Researcher: How does an antibody grip a surface where exposed hydrophobic side chains lie among a charged lysine and backbone groups that need polar partners? Our target is a thioredoxin domain-containing protein.

Target sequence: MRKIVICGAKWCTPCKHVLNTLRVQVEQERPGTTEYIDLQEEPQAIDKYKVYKIPMVILEEDGKPLRSYVGTYPNHLEIVKWLKGELNDRDL

Starting antibody Fv: VH: EVKLQESGGGLVQPGGSMKLSCVASGFTLKGKELSWVRQSPEKGLEWVAEIYPKSQGFATHYAESVKGKFIISRDDSKSRLYLQMNSLRAEDTGIYYCVLLDTKPTIRSYWGQGTSVTVSS VL: DIQLTQSPAFMAASPGEKVTITCSVSSSILSILLHWYQQKSETSPKPWIYGASKLVSGVPVRFSGSGSGTSYSLTISSMEAEDAATYYCQQTSADTTTFGGGTKLEIK

Here is the predicted structure of the unmutated complex.
């Protein structure tokens, strides 16, 4: 069960951009495959995902973080292919 | 032992250009976030630019004060980071540090000794 | 964007005194994004505390960091002569990084 996890915070303008673009696009293609974590509300996610900058986008399979991104992210079509099992996380 | 060494600084006239270099030894640059930070008495420490690893498309970000003037680049095979500085002005004077961010096992930055840049007529 | 204000800009402390240096942040941030550096004359800044409270390896245990939201501090439980330096706070994000103005700490 593949999903993406987006870690951010309320004050973070780039986080809002990811939520309004990448997240929306992925959810339109594959509903229910994204999760947003506000790190001010769920600080335990910082250690789980080794967060050092936000926004951070994580490729997660069966609760296990496989790969994370800061700064730039795979486009939503590549993420959707990965969510479907058509790509390996290393192909992104 | 991780070591970073900057070079290429010196005296330059306003409007001039200069290219800084940073060589790394004792580790691989692959997978690591790299940046330049400068320091002056008037502005203190100021982040200048960053460049992400290949896995993130070598994406770059710049401080507004240098956007359009400076170009950060990296050559992981040569363990080098570069900063091309153009259209230099007096406010670009300072000590320029090469900085490597390592996130494993814990978040740690590594700083070089710095190279001095003086923009003066 | 996010501005960091350090206080005091300068202070002196006798050996054995407790020292507290503060960093005020213009907007609430995550503590994991707040870091401290020590800089001695004619050397580069050294990472000192990361994630607001975690000591960099080799930093003496008399140092500690705390804080959340908009208010962070670095504390030295008992001042030693070698602790005389300038201390900087820093916040990080994916596309922004800012530093405080520094606090110069001298030994009396």
């Amino acid at each position: 069960m593949r999903k993406i996890v987006i870690c951010g915070a309320k004050w973070c303008t780039p986080c809002k951009h990811v939520l309004n673009t990448l997240r929306v696009q992925v959810e339109q293609e594959r509903p229910g495959t994204t999760e947003y974590i506000d790190l001010q509300e769920e600080p335990q996610a910082i250690d789980k995902y080794k967060v050092y900058k936000i926004p951070m986008v994580i490729l997660e399979e069966d609760g296990k973080p496989l790969r994370s991104y800061v700064g730039t992210y795979p486009n939503h079509l590549e993420i959707v292919k990965w969510l479907k099992g058509e790509l390996n996380d290393r192909d992104l | 032992e991780v070591k970073l060494q900057e070079s290429g600084g010196g005296l330059v006239q306003p409007g001039g250009s200069m290219k800084l270099s940073c060589v790394a030894s004792g580790f691989t640059l692959k997978g690591k976030e790299l940046s330049w930070v400068r320091q002056s008495p008037e502005k203190g420490l100021e982040w200048v630019a960053e460049i992400y690893p290949k896995s993130q498309g070598f994406a770059t970000h710049y401080a507004e004060s240098v956007k359009g003037k400076f170009i950060i680049s990296r050559d992981d095979s040569k363990s080098r980071l570069y900063l091309q500085m153009n259209s230099l002005r007096a406010e670009d004077t300072g000590i320029y540090y090469c900085v490597l961010l390592d996130t494993k096992p814990t978040i740690r930055s590594y700083w070089g000794q710095g190279t001095s840049v003086t923009v003066s007529s | 964007d996010i501005q960091l204000t350090q206080s005091p800009a300068f202070m002196a402390a006798s050996p054995g005194e407790k020292v507290t240096i503060t960093c005020s942040v213009s907007s609430s941030i995550l503590s994991i994004l707040l870091h401290w550096y020590q800089q001695k004359s004619e050397t580069s800044p050294k990472p000192w505390i990361y994630g607001a409270s975690k000591l960099v390896s080799g930093v003496p245990v008399r140092f500690s960091g705390s804080g959340s939201g908009t208010s962070y501090s670095l504390t030295i439980s008992s001042m030693e002569a070698e602790d005389a330096a300038t201390y900087y706070c820093q916040q990080t994000s994916a596309d922004t990084t800012t530093f405080g103005g520094g606090t110069k700490l001298e030994i009396k």

Modeller: The structures, and whether a mutation helps, harms or preserves binding, are computed rather than measured. Numbering runs sequentially along each chain. Initially, heavy Glu33 and Glu50 form salt bridges with target Lys53, CDR-H3 rests against target Tyr52, and CDR-L1 covers target Trp11, Leu39 and Ile54.

Researcher: Light Leu30, in CDR-L1, touches target Leu39, Gln40 and Ile54. Would L30D bind any differently from the starting baseline?

Modeller: Yes, far more weakly in the prediction. No reliable pose emerges, but placing a carboxylate against this largely hydrophobic patch is probably costly.

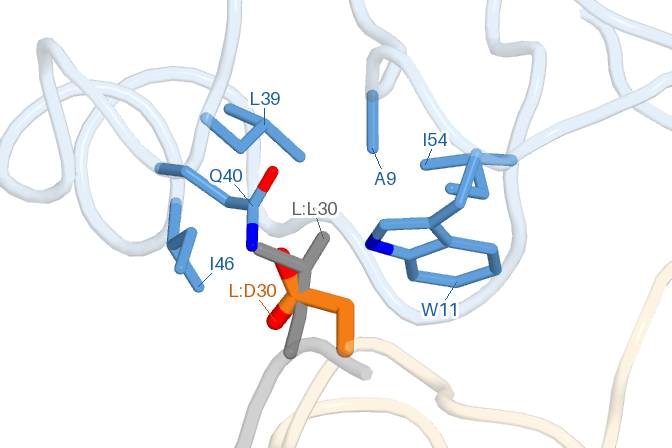
Light L30D near target Leu39, Gln40 and Ile54, with the old side chain gray, the new one orange and target residues blue. Each close-up shows one of several predicted models, with close polar atoms joined by dashes; the description keeps to bonds found in a majority of the models.

Researcher: Is light L30M, at that same patch, likely to strengthen binding?

Modeller: No, it is predicted to weaken it, and the pose is again uncertain. Methionine is hydrophobic but more flexible, so leucine's shape may matter too. Leu30 stays.

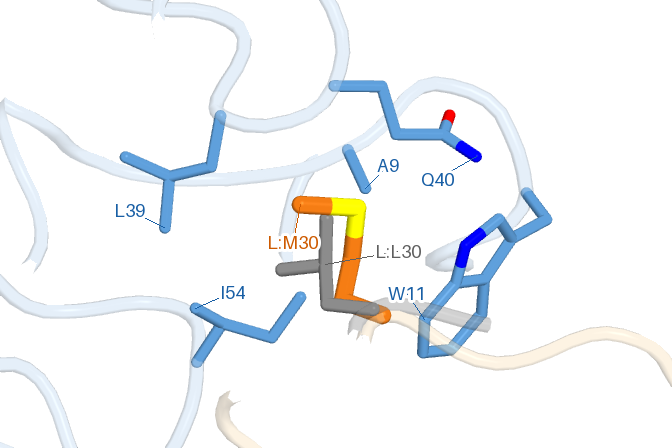
Light L30M near target Leu39, Gln40 and Ile54.

Researcher: Heavy Ile107 in CDR-H3 touches target Tyr52, and light Ala94 in CDR-L3 shares a backbone hydrogen bond with target Ile54. Would I regret ordering heavy I107L with light A94W?

Modeller: No, predicted binding improves, and this becomes the baseline. Leu107 still meets target Tyr52. Trp94 keeps the backbone bond and reaches target Pro14, Pro55 and Gly71 through Tyr73. Heavy Ser55, Gln56 and His61 gain hydrogen bonds, while light Ile29 and Leu33 leave target Trp11. Either mutation could be responsible.

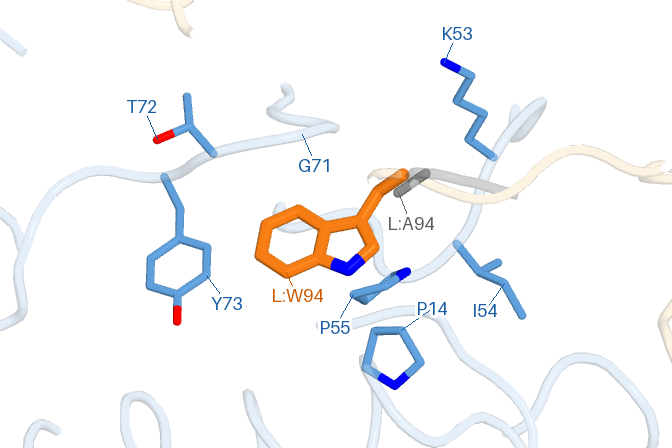
Light A94W near target Pro14, Pro55, Gly71 and Tyr73.

Researcher: Light Thr92 in CDR-L3 only grazes target Tyr52 and Lys53. Does T92V retain, exceed or fall short of the baseline's binding?

Modeller: It is computed to exceed it and is carried forward. Val92 settles against target Lys53. Replacing a hydroxyl with a methyl plausibly suits the lysine's hydrocarbon stem.

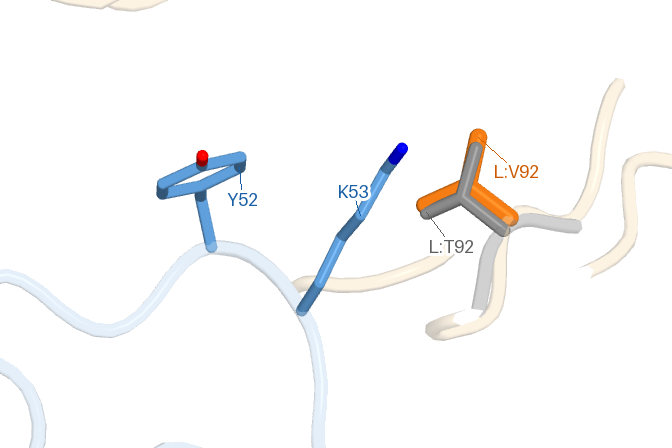
Light T92V beside target Tyr52 and Lys53.

Researcher: Heavy Leu101 in CDR-H3 meets target Tyr52, and light Leu30 now touches target Trp11 as well as its original patch. How do heavy L101F and light L30I alter the interaction?

Modeller: The modelled interaction is greatly diminished. Phe101 finds no stable contact, and Ile30 exchanges target Ile54 for Ala9. Heavy Tyr52 and light Ile32 each lose some packing. Either new shape may fit poorly.

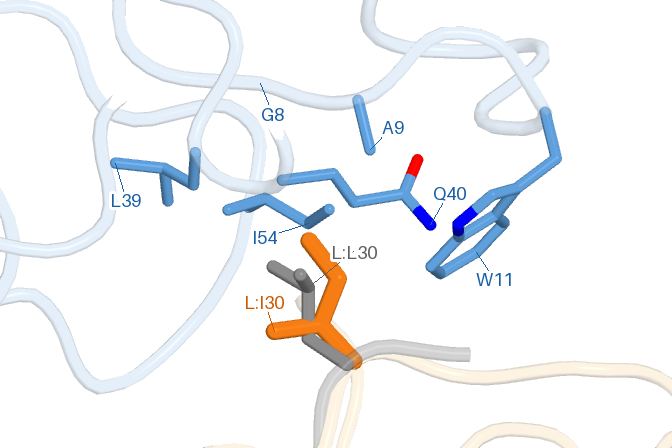
Light L30I near target Ala9, Trp11, Leu39 and Ile54.

Researcher: Light Trp94 currently covers target Pro14, Ile54, Pro55, Vall70 and Gly71. Suppose someone reverses it with W94A. Is that an upgrade?

Modeller: Yes, a predicted upgrade, and the new baseline. Ala94 keeps only the backbone bond, while light Ser28 gains a backbone hydrogen bond to target Trp11. Tryptophan's bulk may cost more than its contacts return. That hints that heavy I107L drives the earlier gain, though the background now differs.

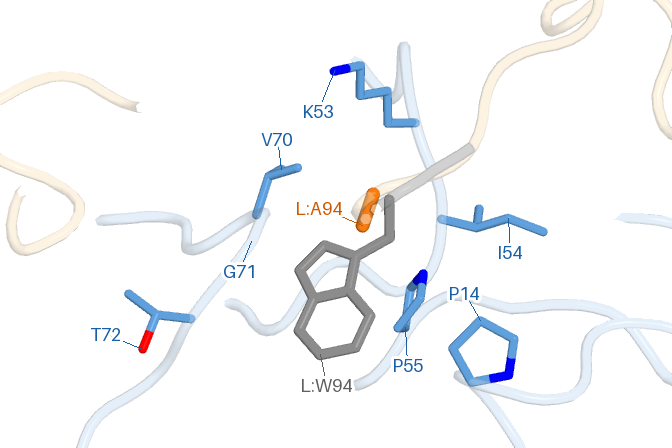
Light W94A near target Pro14, Ile54, Pro55 and Gly71.

Researcher: Light Leu33 in CDR-L1 contacts target Trp11, Lys53 and Ile54, and light Ser93 in CDR-L3 brushes the latter two. Would L33A with S93N bind any differently?

Modeller: No, essentially no differently in the prediction, so the baseline stands. Ala33 loses steady contact, Asn93 remains peripheral, and heavy Leu101 leaves target Tyr52. A new hydrogen bond from light Ser28 to target Gln40 may compensate.

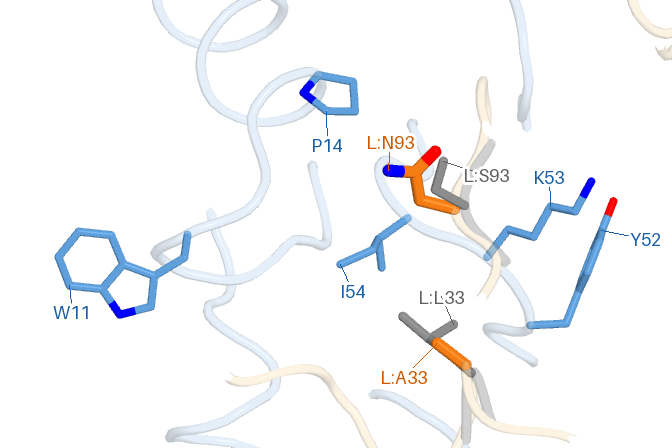
Light L33A and S93N near target Trp11, Pro14, Lys53 and Ile54.

Researcher: Heavy Gln56 in CDR-H2 hydrogen-bonds to the backbone of target Ser68 and Val70 and leans on Tyr69. Is Q56L likely to strengthen binding?

Modeller: No, it is expected to be neutral, and Gln56 stays. Leucine loses those bonds but lies against target Tyr69 and Thr72, apparently an even trade.

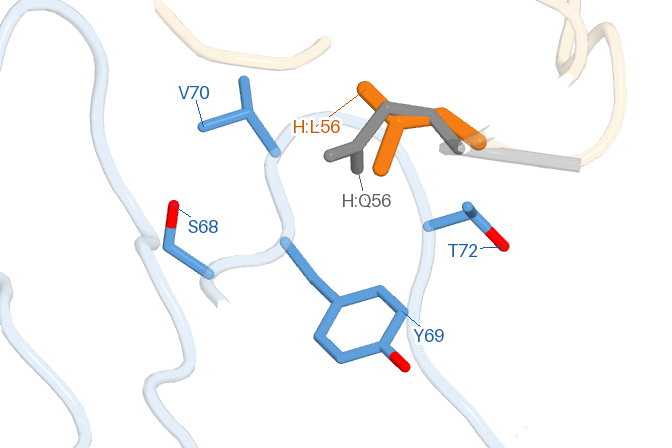
Heavy Q56L beside target Ser68, Tyr69, Val70 and Thr72.

Researcher: Heavy Tyr52 in CDR-H2 hydrogen-bonds to target Lys53 and covers Val70 and Gly71. Would I regret ordering Y52F?

Modeller: Probably, as predicted binding gets worse. The ring keeps its packing, but the lysine bond disappears, suggesting that the hydroxyl matters. Heavy Gln56 and light Ser28 also each lose a hydrogen bond.

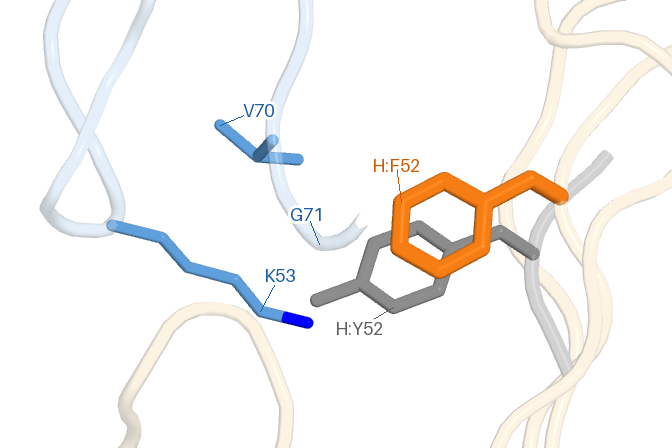
Heavy Y52F beside target Lys53, Val70 and Gly71.

Researcher: Heavy Thr103 in CDR-H3 touches target Tyr52, while light Leu30 meets target Leu39, Gln40 and Ile54. Does a design with heavy T103S and light L30I retain, exceed or fall short of baseline binding?

Modeller: It falls short in the prediction. Ser103 keeps its contact, but Ile30 again trades target Ile54 for Ala9, and light Ile32 loses target Val51. The repetition casts suspicion on isoleucine's branching near the backbone, without isolating it.

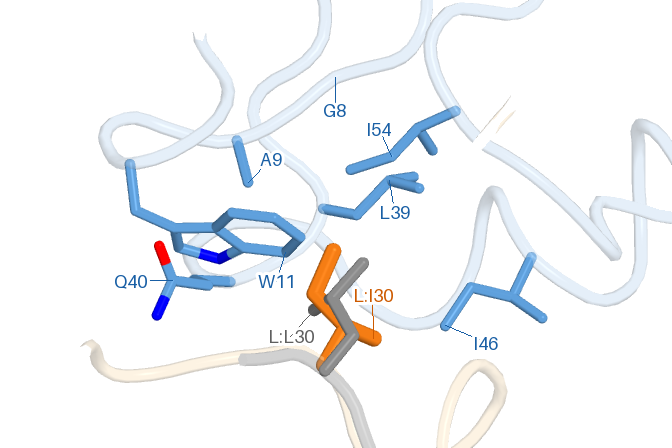
Light L30I near target Ala9, Leu39, Gln40 and Ile54.

Researcher: Light Ala94 has just its backbone bond to target Ile54. How does A94L alter the interaction?

Modeller: It is sharply diminished in the model. Leu94 reaches target Pro14 and Gly71 but loses that bond, and CDR-L1 gives up contacts with target Trp11 and Lys53. The larger side chain may shift how the light chain sits.

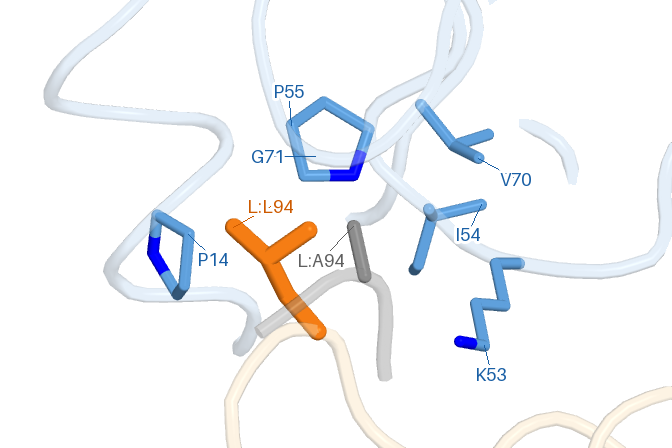
Light A94L near target Pro14, Ile54 and Gly71.

Researcher: In CDR-L3, light Ser93 skims target Lys53 and Ile54, and light Asp95 hardly reaches target Pro14. Suppose someone swaps in S93T and D95A. An upgrade?

Modeller: No, a predicted downgrade. Thr93 meets target Trp11, while Ala95 makes no lasting contact. Heavy Gln56 loses its bond to target Ser68, and light Leu33 leaves target Lys53. Those losses may explain it, though neither mutation is isolated.

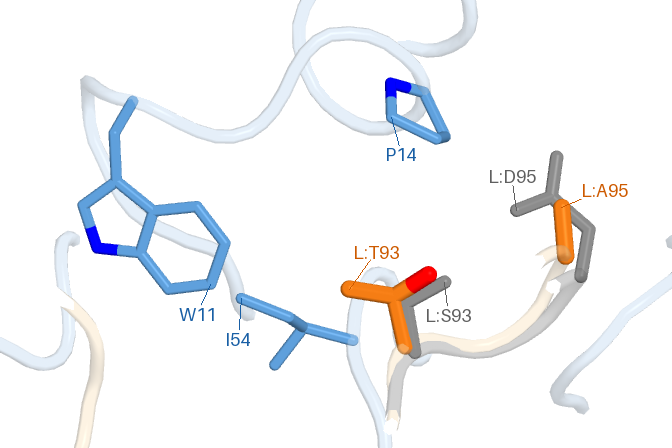
Light S93T and D95A near target Trp11, Pro14 and Ile54.

Researcher: Light Leu33 still lies against target Trp11, Lys53 and Ile54 in the baseline. Would L33H bind any differently?

Modeller: Yes, it is predicted to bind far more weakly. His33 retains only target Ile54, and hydrogen bonds from light Ala94 and heavy Ser55 and Gln56 disappear. Since alanine is tolerated here in a pair, histidine probably disturbs the fit beyond simply removing leucine's contacts.

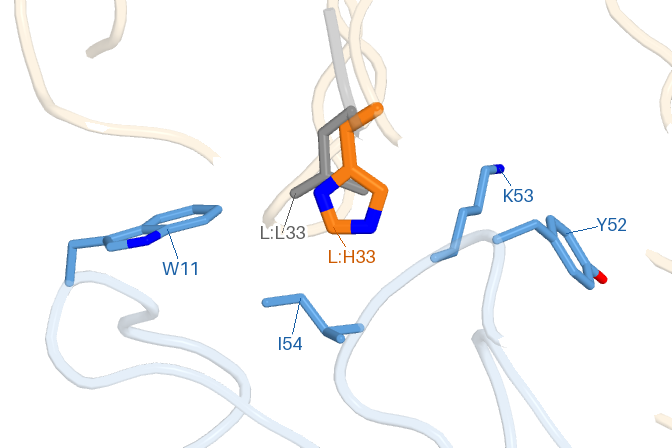
Light L33H near target Trp11, Lys53 and Ile54.

Researcher: Heavy Thr103 rests on target Tyr52, and light Ser28 in CDR-L1 has a backbone hydrogen bond to target Trp11. Is heavy T103N with light S28I likely to strengthen binding?

Modeller: No, the pair is expected to weaken it. Asn103 keeps its contact, while Ile28 replaces the bond with packing against target Trp11. That may be a poor exchange, but either mutation could be at fault.

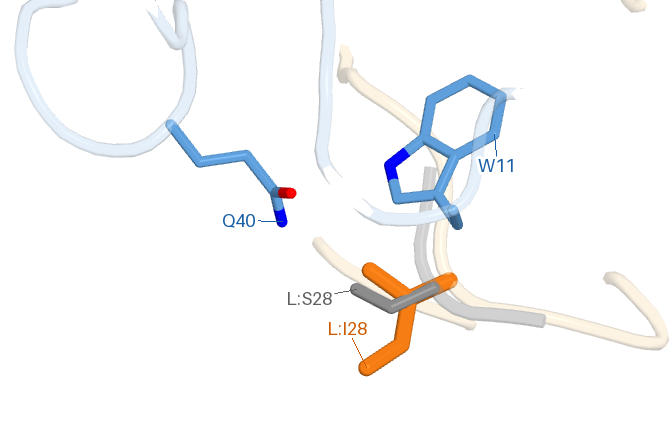
Light S28I beside target Trp11 and Gln40.

Researcher: Take light Leu33, against target Trp11, Lys53 and Ile54, and light Ala94, bonded to target Ile54. Does L33A with A94F retain, exceed or fall short of baseline binding?

Modeller: It is computed to retain it, so the baseline holds. Ala33 disengages, and Phe94 trades the backbone bond for target Pro14, Pro55 and Gly71. Light Ile32 reaches target Tyr52, and light Lys54 forms a salt bridge with target Asp47, while CDR-H2 loses contacts. Gains and losses seem to cancel.

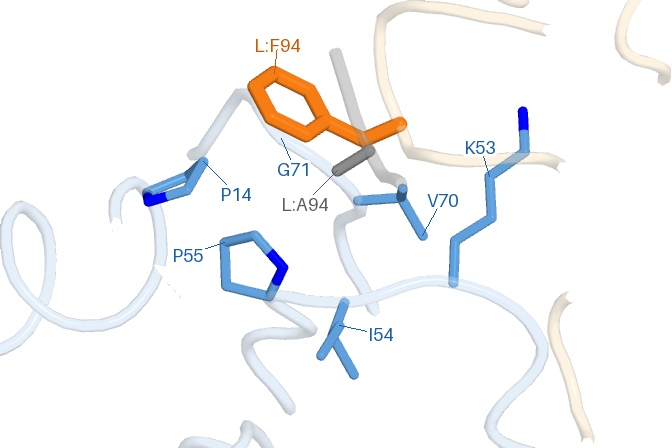
Light A94F near target Pro14, Ile54, Pro55 and Gly71.

Researcher: Light Leu33 has those same partners, and light Asp95 just brushes target Pro14. Does L33E with D95F match, beat or trail the baseline?

Modeller: It beats it in predicted binding and is kept. Phe95 covers target Pro14, Pro55 and Gly71, while Glu33 touches only target Ile54, with no salt bridge. Light Ser28 replaces Ile29 in packing against target Trp11, and light Ile32 gains target Tyr52. An aromatic ring against prolines is a plausible benefit, but the mutations share the credit.

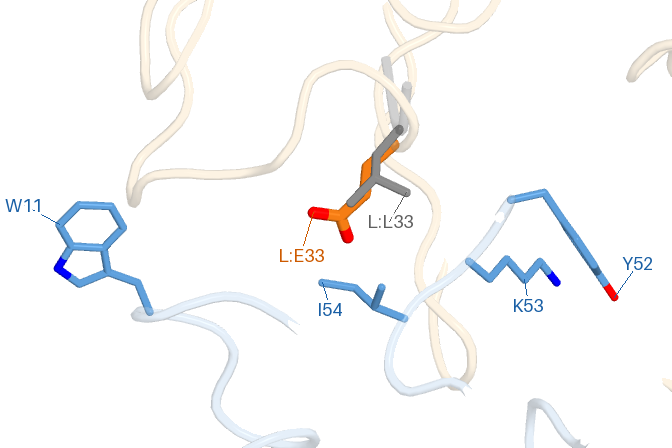
Light L33E near target Trp11, Tyr52, Lys53 and Ile54.

Researcher: Which design is best overall?

Modeller: That one, carrying heavy I107L and light L33E, T92V and D95F. It is predicted to bind far better than the start, with a confidently modelled interface.

Its sequence: VH: EVKLQESGGGLVQPGGSMKLSCVASGFTLKGKELSWVRQSPEKGLEWVAEIYPKSQGFATHYAESVKGKFIISRDDSKSRLYLQMNSLRAEDTGIYYCVLLDTKPTLRSYWGQGTSVTVSS VL: DIQLTQSPAFMAASPGEKVTITCSVSSSILSIELHWYQQKSETSPKPWIYGASKLVSGVPVRFSGSGSGTSYSLTISSMEAEDAATYYCQQVSAFTTTFGGGTKLEIK

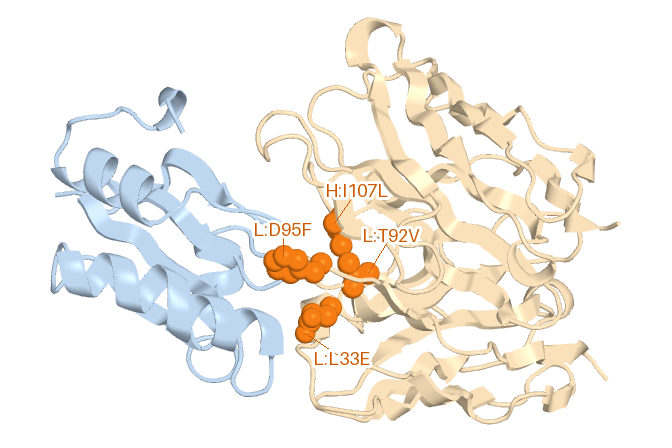
The final complex, with the target pale blue, the binder pale orange and side chains that differ from the start as orange spheres.

Researcher: What does this target want from a binder?

Modeller: The predictions favor surrounding target Lys53 with the carboxylates of heavy Glu33 and Glu50, the hydroxyl of heavy Tyr52 and nonpolar light Val92. Heavy Thr103 and Leu107 cover target Tyr52, while heavy position 56 accepts glutamine or leucine beside the target's strand.

On the light chain, they favor leucine at 30 for the patch around target Leu39, a small alanine at 94 with its backbone bonded to target Ile54, and Glu33 together with Phe95, whose ring covers the target's prolines. They argue against aspartate, methionine and perhaps isoleucine at light 30, histidine at light 33, leucine or tryptophan at light 94, and removing heavy Tyr52's hydroxyl.